Researcher: The target is a secretion system C-terminal sorting domain-containing protein from an Ignavibacteriota bacterium.

Target sequence: MKNLITSVEQIDNIPVDFSLKQNYPNPFNPSTTIEYSIPSRNHVTLKVYDVLGKEVTTLVSDTKPSGNYQVSFDANNLSSGVYFYRIIAGNFQEVRKMILSK

Starting nanobody, numbered sequentially: QVQLVESGGGLVQAGASLRLSCAASGSSLLDNVVVMGWYRQAPGKQRELVAAIDVEVGFTNYADSVKGRFTISRDRAKNMVYLQMNSLKPEDTAVYYCNFARMVGGELSSSWGQGTQVTVSS

Modelled complex:
């Protein structure tokens, strides 16, 4: 691939820390974007749960290089309500709340 | 641990109203509550969400079967959550449970009450 990977891209595009950001829009109907960052290669799981802690779906389950990522979540088949999304990447874990308002 | 006690259940005729209350205790753990809610379980059925209220902005969510008839509310100062149930139907018959969902150290956990029976006769 003769892509134009140059020294300009290397430092500013590599995240310093793990992060999980608040979804946007929130509340959402029926789609929202979840952003996360990993500073080094890791197996990443990103899952959605209902308020009882039951897994609703898996959005990411894959090994990812360092980088900043976006994942779309489409909740057309879910009822309005409060949901949670949780990331696990190595020792990093974080959970956040999102509100589906159809 | 957070302890939840429901009250206000009973036997009523269709069309009547009831108001359920849920009292919470366990002071330090209440700071991590993110959602308060009411669930119900009829015999032989799975527990289902009835109503929930988010602590941060107060967004309410209702099961379709109860929209327009039930209202969830809270009293932050008294650590109380309520469910006003109007226009009750026989299909609302169930044990009603209060739930506080807490977020601690990246983990979601729930505290449940013992439940209060609501029976709606024809």
């Amino acid at each position: 691939m003769k892509n134009l990977i140059t020294s300009v891209e290397q430092i500013d595009n590599i995240p310093v820390d793990f992060s999980l950001k608040q979804n946007y829009p929130n509340p959402f109907n029926p789609s929202t974007t979840i952003e996360y960052s990993i500073p080094s290669r890791n197996h990443v799981t990103l899952k959605v749960y209902d308020v009882l802690g039951k897994e609703v779906t898996t959005l990411v389950s894959d090994t990812k290089p360092s980088g900043n990522y976006q994942v779309s979540f489409d909740a057309n088949n879910l009822s309005s309500g409060v949901y949670f999304y949780r990331i696990i990447a190595g020792n990093f874990q974080e959970v956040r709340k999102m509100i589906l308002s159809k | 641990q957070v302890q939840l006690v429901e009250s206000g259940g009973g036997l009523v005729q269709a069309g009547a109203s009831l108001r359920l209350s849920c009292a919470a205790s366990g002071s330090s753990l209440l700071d991590n509550v993110v959602v308060m809610g009411w669930y119900r379980q009829a015999p032989g059925k799975q527990r289902e969400l009835v109503a929930a209220i988010d602590v941060e902005v107060g967004f309410t969510n209702y099961a379709d079967s109860v929209k327009g008839r039930f209202t969830i509310s809270r009293d932050r100062a008294k650590n109380m959550v309520y469910l006003q149930m109007n226009s009750l139907k026989p299909e609302d018959t169930a044990v009603y449970y209060c739930n506080f969902a807490r977020m601690v150290g990246g983990e979601l956990s729930s505290s449940w009450g013992q439940g209060t029976q609501v029976t709606v006769s024809s």

Modeller: Every structure here, and every gain or loss in binding, is computed rather than measured.

Researcher: Does E56D+F59V, in CDR2, make the nanobody stickier to the target?

Modeller: Yes, it is predicted to be stickier, and becomes the working design. The starting nanobody has no reliable binding pose. Now its D56 forms a salt bridge with target K97, and its V59 rests against target I99. The shorter side chains may fit better, though their contributions can't be separated.

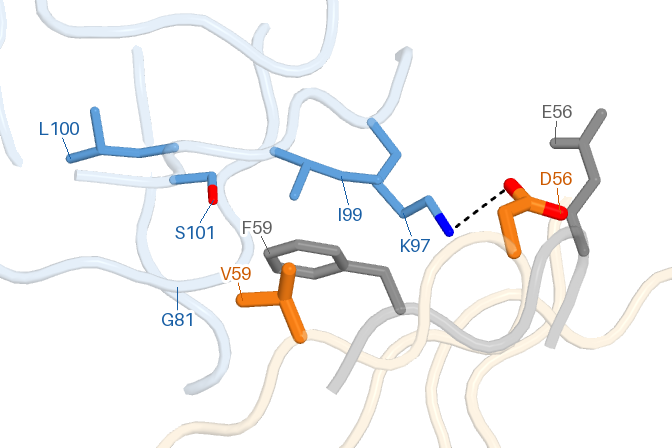
E56D+F59V near target K97 and I99, with old side chains gray, new ones orange and target residues blue. Here and below, any dashes link polar atoms that lie close in one sampled model; some don't hold up in repeat predictions, and the text doesn't count them.

Researcher: Is D56T+M103E an improvement on the working design?

Modeller: No, it is a large predicted setback, with no dependable pose. Threonine removes the charge paired with target K97. In CDR3, glutamate puts a charge where methionine lay against target F84, V95 and R96. Either could be responsible.

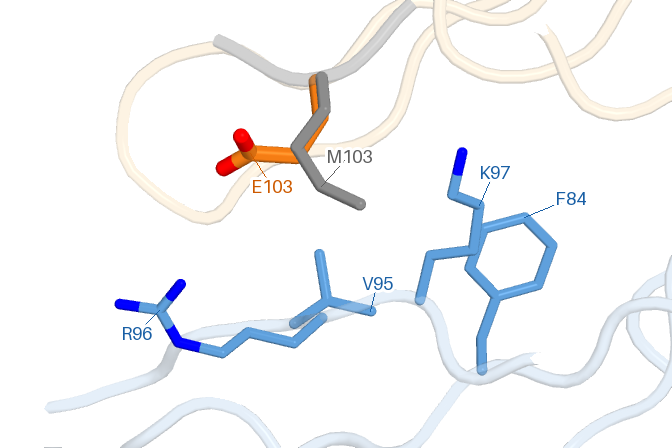
M103E beside target F84, V95 and R96.

Researcher: Does A101K+E107L, in CDR3, sacrifice binding strength?

Modeller: No, predicted strength improves, and both replacements stay. A101 had no lasting contact, whereas lysine reaches along target V51 and F84 and hydrogen-bonds to the V51 backbone. E107 only grazed target V95, and leucine makes no stable contact. The lysine's reach is the likelier explanation, but it isn't tested alone.

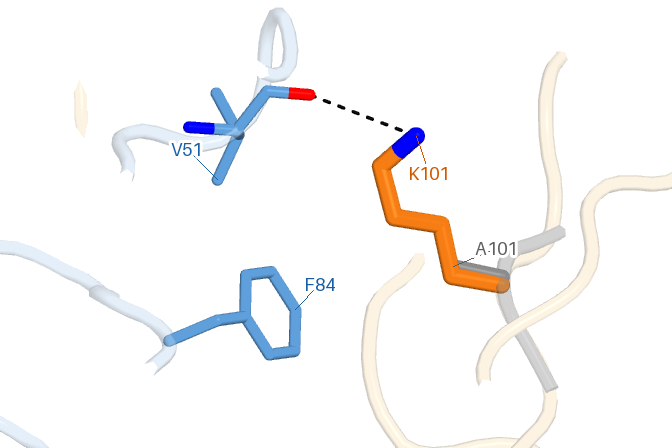
A101K with target V51 and F84.

Researcher: Does V59W make it stickier?

Modeller: No, it is predicted to be far less sticky. Valine touched target G81 and I99, while tryptophan touches I99 and S101. The binder's V35 and V57 also lose their contacts with target V82 and I99, respectively, suggesting that the bulky ring displaces its neighbours.

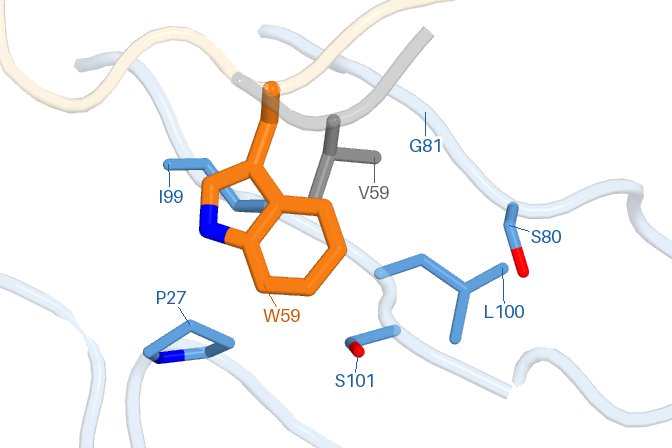
V59W near target G81, I99 and S101.

Researcher: Would V55W+N61M improve on the working design?

Modeller: No, the prediction is a step backward. V55 brushed target K97, but tryptophan finds no lasting partner. N61 touched target G81 and hydrogen-bonded to the V82 backbone. Methionine lies against V51, G81 and V82 without that bond, and binder Y39 loses its own bond to the target's V51 backbone. The extra nonpolar contact may not repay those losses.

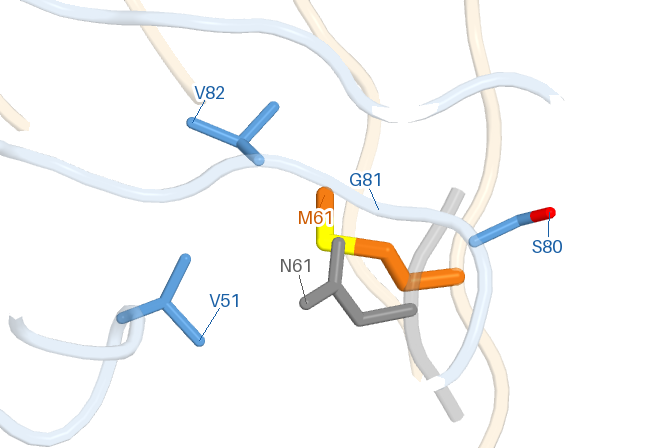
N61M among target V51, G81 and V82.

Researcher: Does M103I+L108H cost binding strength?

Modeller: Yes, a great deal in the prediction. Isoleucine keeps methionine's partners, target F84, V95 and R96. Histidine keeps leucine's contact with F84 and adds V95. However, binder K101 loses both its hydrogen bond and its packing with target V51, which may account for the drop.

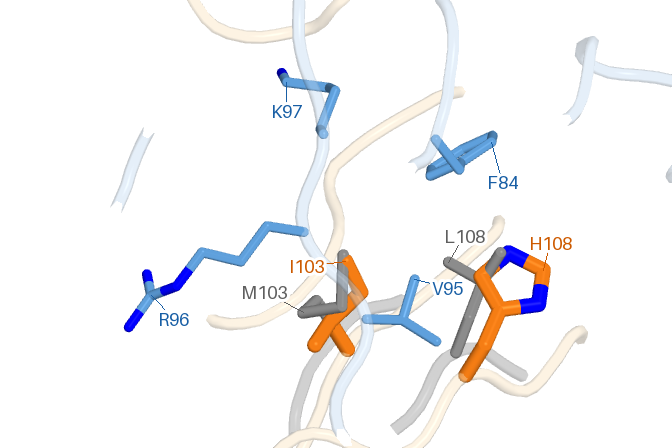
M103I+L108H beside target F84, V95 and R96.

Researcher: Is the binder stickier with V59D?

Modeller: No, modelled binding is much weaker, and the pose becomes uncertain. Valine covered target G81 and I99, which offer a carboxylate nothing to make up for lost water. Taken with the tryptophan result, this suggests the position needs something compact and nonpolar.

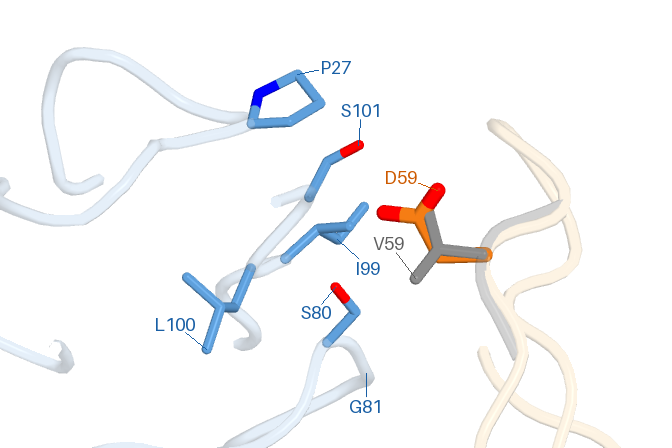
V59D laid onto the earlier design's pose, near target G81 and I99.

Researcher: Is D54G+N61E an improvement?

Modeller: No, it is predicted to be far worse, with no credible pose. Glycine removes D54's salt bridge to target K97 and its contact with I99. Glutamate replaces the amide that bonded to the target's V82 backbone with a longer, charged group. The blame can't be divided.

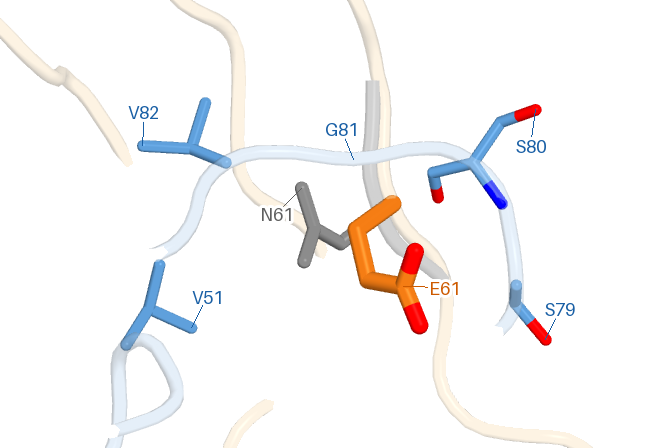
N61E laid onto the earlier design's pose, near target G81 and V82.

Researcher: Does M103I alone sacrifice strength?

Modeller: No, computed strength improves, so it joins the working design. The partners remain target F84, V95 and R96, so the contacts don't explain the gain. A stiffer, branched side chain may simply settle there more easily. This also points to L108H as the trouble in the earlier pair, at least alongside isoleucine.

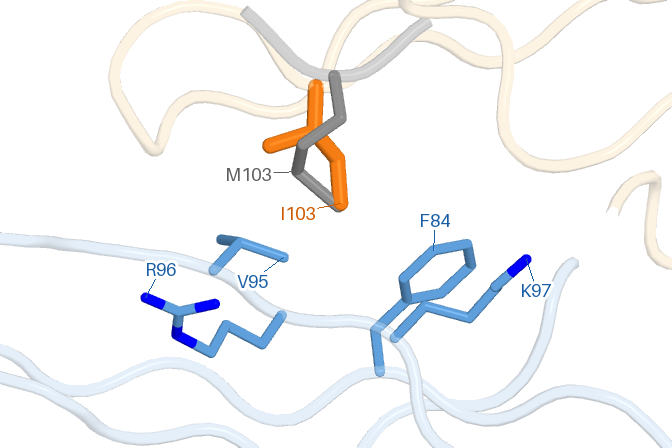
M103I against target F84, V95 and R96.

Researcher: Does V55T+S110E make it stickier?

Modeller: Yes, the prediction is stickier, and both carry forward. Threonine skims target K97 as valine did, and neither residue at binder position 110 holds a contact. Elsewhere, binder D54 gains target V82 and binder V59 gains target S80, while binder N61 leaves target G81. The benefit may be indirect, through a small shift of CDR2.

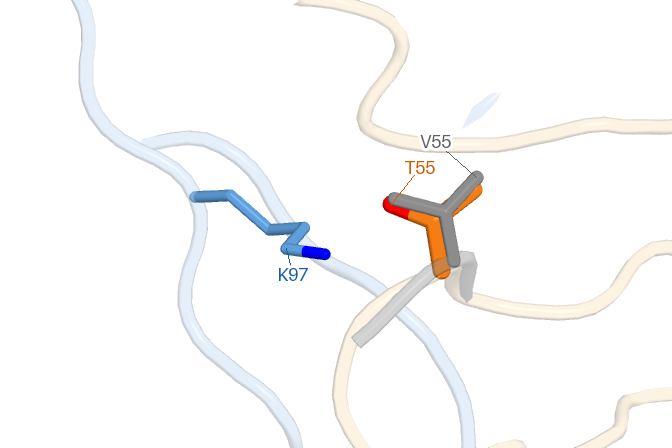
V55T beside target K97.

Researcher: Does D56P improve on the working design?

Modeller: No, it is a large step backward in the prediction, leaving no trustworthy pose. Proline removes the salt bridge to target K97 and also constrains the backbone, so lost charge, altered loop shape or both could matter.

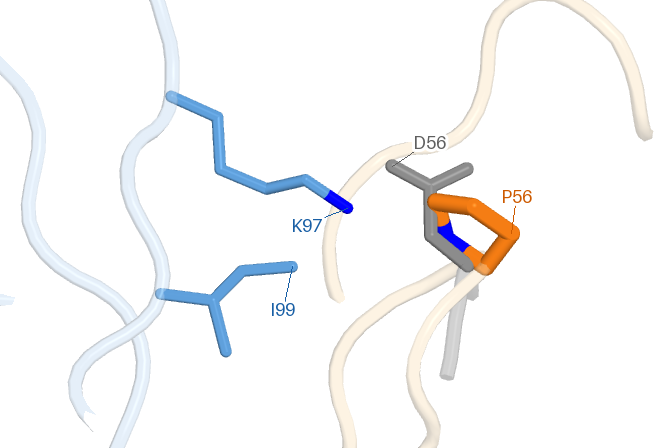
D56P laid onto the earlier design's pose, near target K97 and I99.

Researcher: Is strength sacrificed with V34Y+D54I?

Modeller: Yes, predicted strength falls sharply, and no clear pose remains. In CDR1, V34 sat against target F84 and K97, with a backbone hydrogen bond to K97, and tyrosine may be too large there. Isoleucine could preserve D54's packing against target V82 and I99, but not its salt bridge to K97.

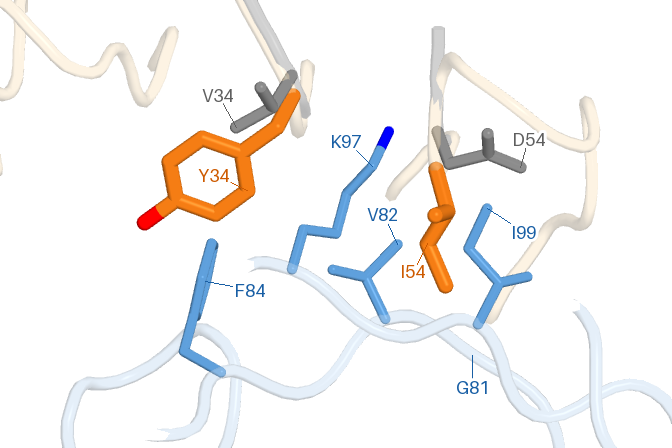
V34Y+D54I laid onto the earlier design's pose, near target V82, F84, K97 and I99.

Researcher: Does D54M+L108D make it stickier?

Modeller: No, it is expected to be far less sticky, again without a reliable pose. Methionine gives up the salt bridge to target K97, and aspartate puts a charge where leucine met the ring of target F84. Every variant lacking D54 fares badly, though each carries a second replacement.

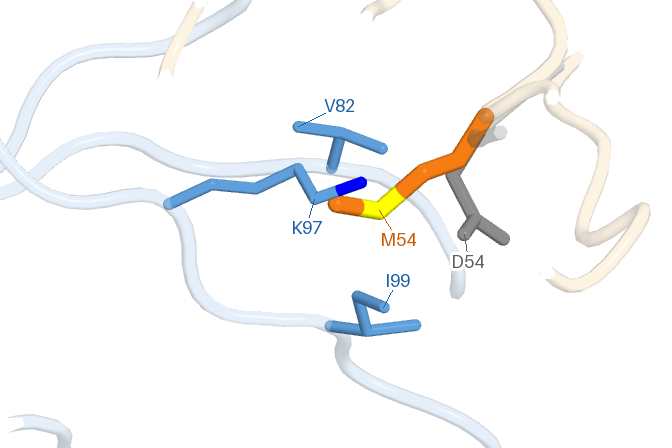
D54M laid onto the earlier design's pose, near target V82, K97 and I99.

Researcher: Would K101Y+I103E be an improvement?

Modeller: No, it is predicted to be much worse. Tyrosine keeps the hydrogen bond to the target's V51 backbone and the F84 contact, but no longer lies against V51. Glutamate loses isoleucine's hold on target F84, V95 and R96. Binder V35 and L107 pick up target F84 and Q93, respectively, while binder V34 and V59 lose F84 and S80. Vacating the patch under position 103 is a plausible main cost.

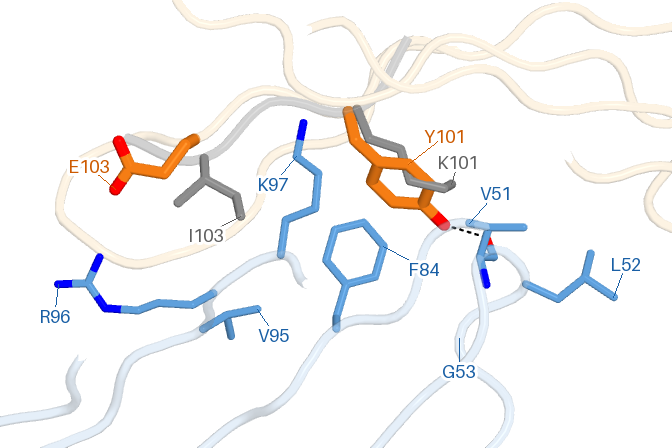
K101Y+I103E near target V51, F84, V95 and R96.

Researcher: Does T60H+I103V give up binding strength?

Modeller: Yes, the modelled loss is large. T60 lightly touched target S80 and G81, histidine holds neither, and binder V59 loses S80 too. Valine only grazes target V95, where isoleucine covered F84, V95 and R96. It may be too short, although the histidine could share the blame.

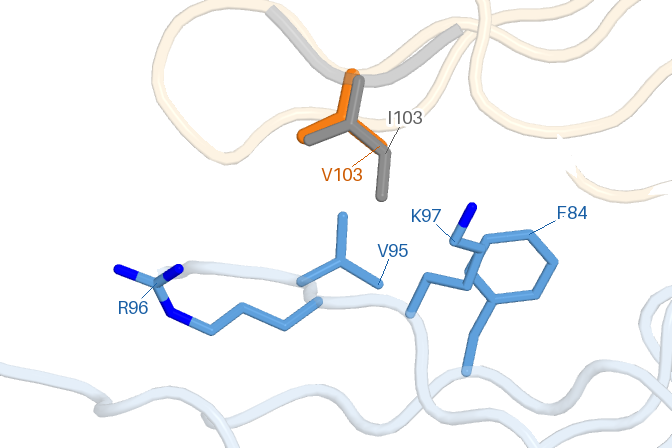
I103V beside target F84, V95 and R96.

Researcher: Is I103F+G106E stickier?

Modeller: No, it is far less sticky in the prediction. Phenylalanine keeps isoleucine's partners and adds target K97. But G106 made a backbone-to-backbone hydrogen bond with target V95, and glutamate loses it, merely brushing Q93, E94 and V95. Binder V59 also loses target S80. The loop may need glycine's flexibility, or the ring may crowd it.

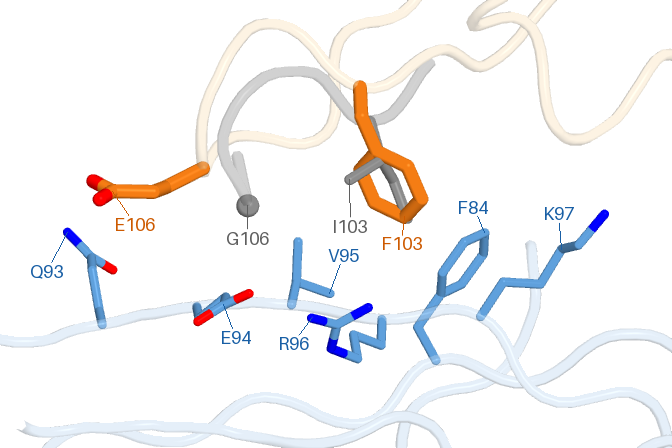
I103F+G106E near target F84, Q93, E94, V95 and K97.

Researcher: Does V34A+L108V improve on the working design?

Modeller: No, it is a major predicted setback. Alanine keeps the backbone bond and contact with target K97 but loses F84. Valine at 108 still touches target F84 and adds V95, yet binder K101 stops packing against target V51. Shrinking both side chains probably loosens the fit around F84.

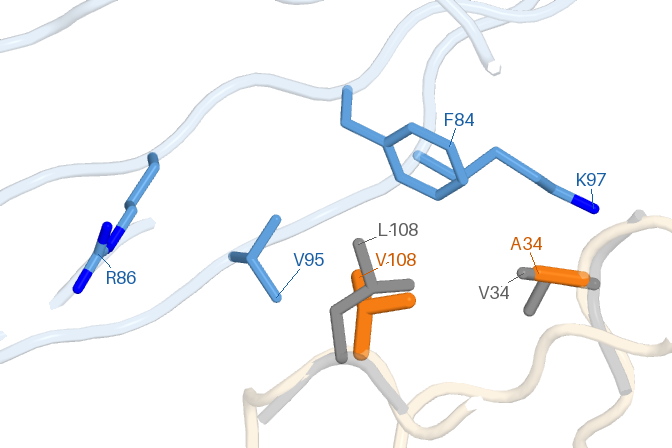
V34A+L108V around target F84, V95 and K97.

Researcher: Which design is best overall?

Modeller: The one carrying V55T+E56D+F59V+A101K+M103I+E107L+S110E. It is predicted to bind far better than the start, with a confidently modelled interface.

Final sequence: QVQLVESGGGLVQAGASLRLSCAASGSSLLDNVVVMGWYRQAPGKQRELVAAIDTDVGVTNYADSVKGRFTISRDRAKNMVYLQMNSLKPEDTAVYYCNFKRIVGGLLSESWGQGTQVTVSS

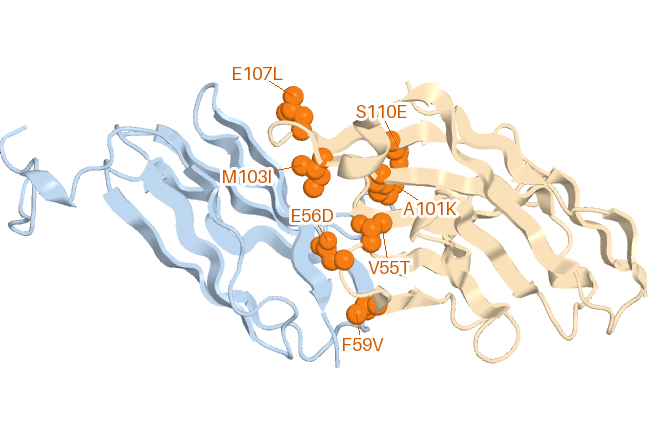
The final complex, with the target pale blue, the binder pale orange and side chains that differ from the start as orange spheres.

Researcher: What does this target want from a binder?

Modeller: The predictions favor nonpolar side chains of the right size on the target's strands, with acidic partners for its K97. Binder D54 and D56 supply those salt bridges. Binder V34, I103 and L108 surround target F84, with I103 also covering V95 and R96. Binder V57 and V59 cover target I99, V35 meets target V82, and framework Y39 and L49 meet target L52.

They also favor hydrogen bonds to the target's backbone: from the long K101 side chain to target V51, from N61 to target S80 in the final pose, and from the backbones of V34 and G106 to target K97 and V95.

The clearest things to avoid are tryptophan or aspartate at binder position 59 and proline at 56. Paired replacements also argue, less directly, against removing D54 or G106, putting an acid at 103, and resizing V34 or L108. More contacts alone don't guarantee better predicted binding, especially when a neighbour loses its own.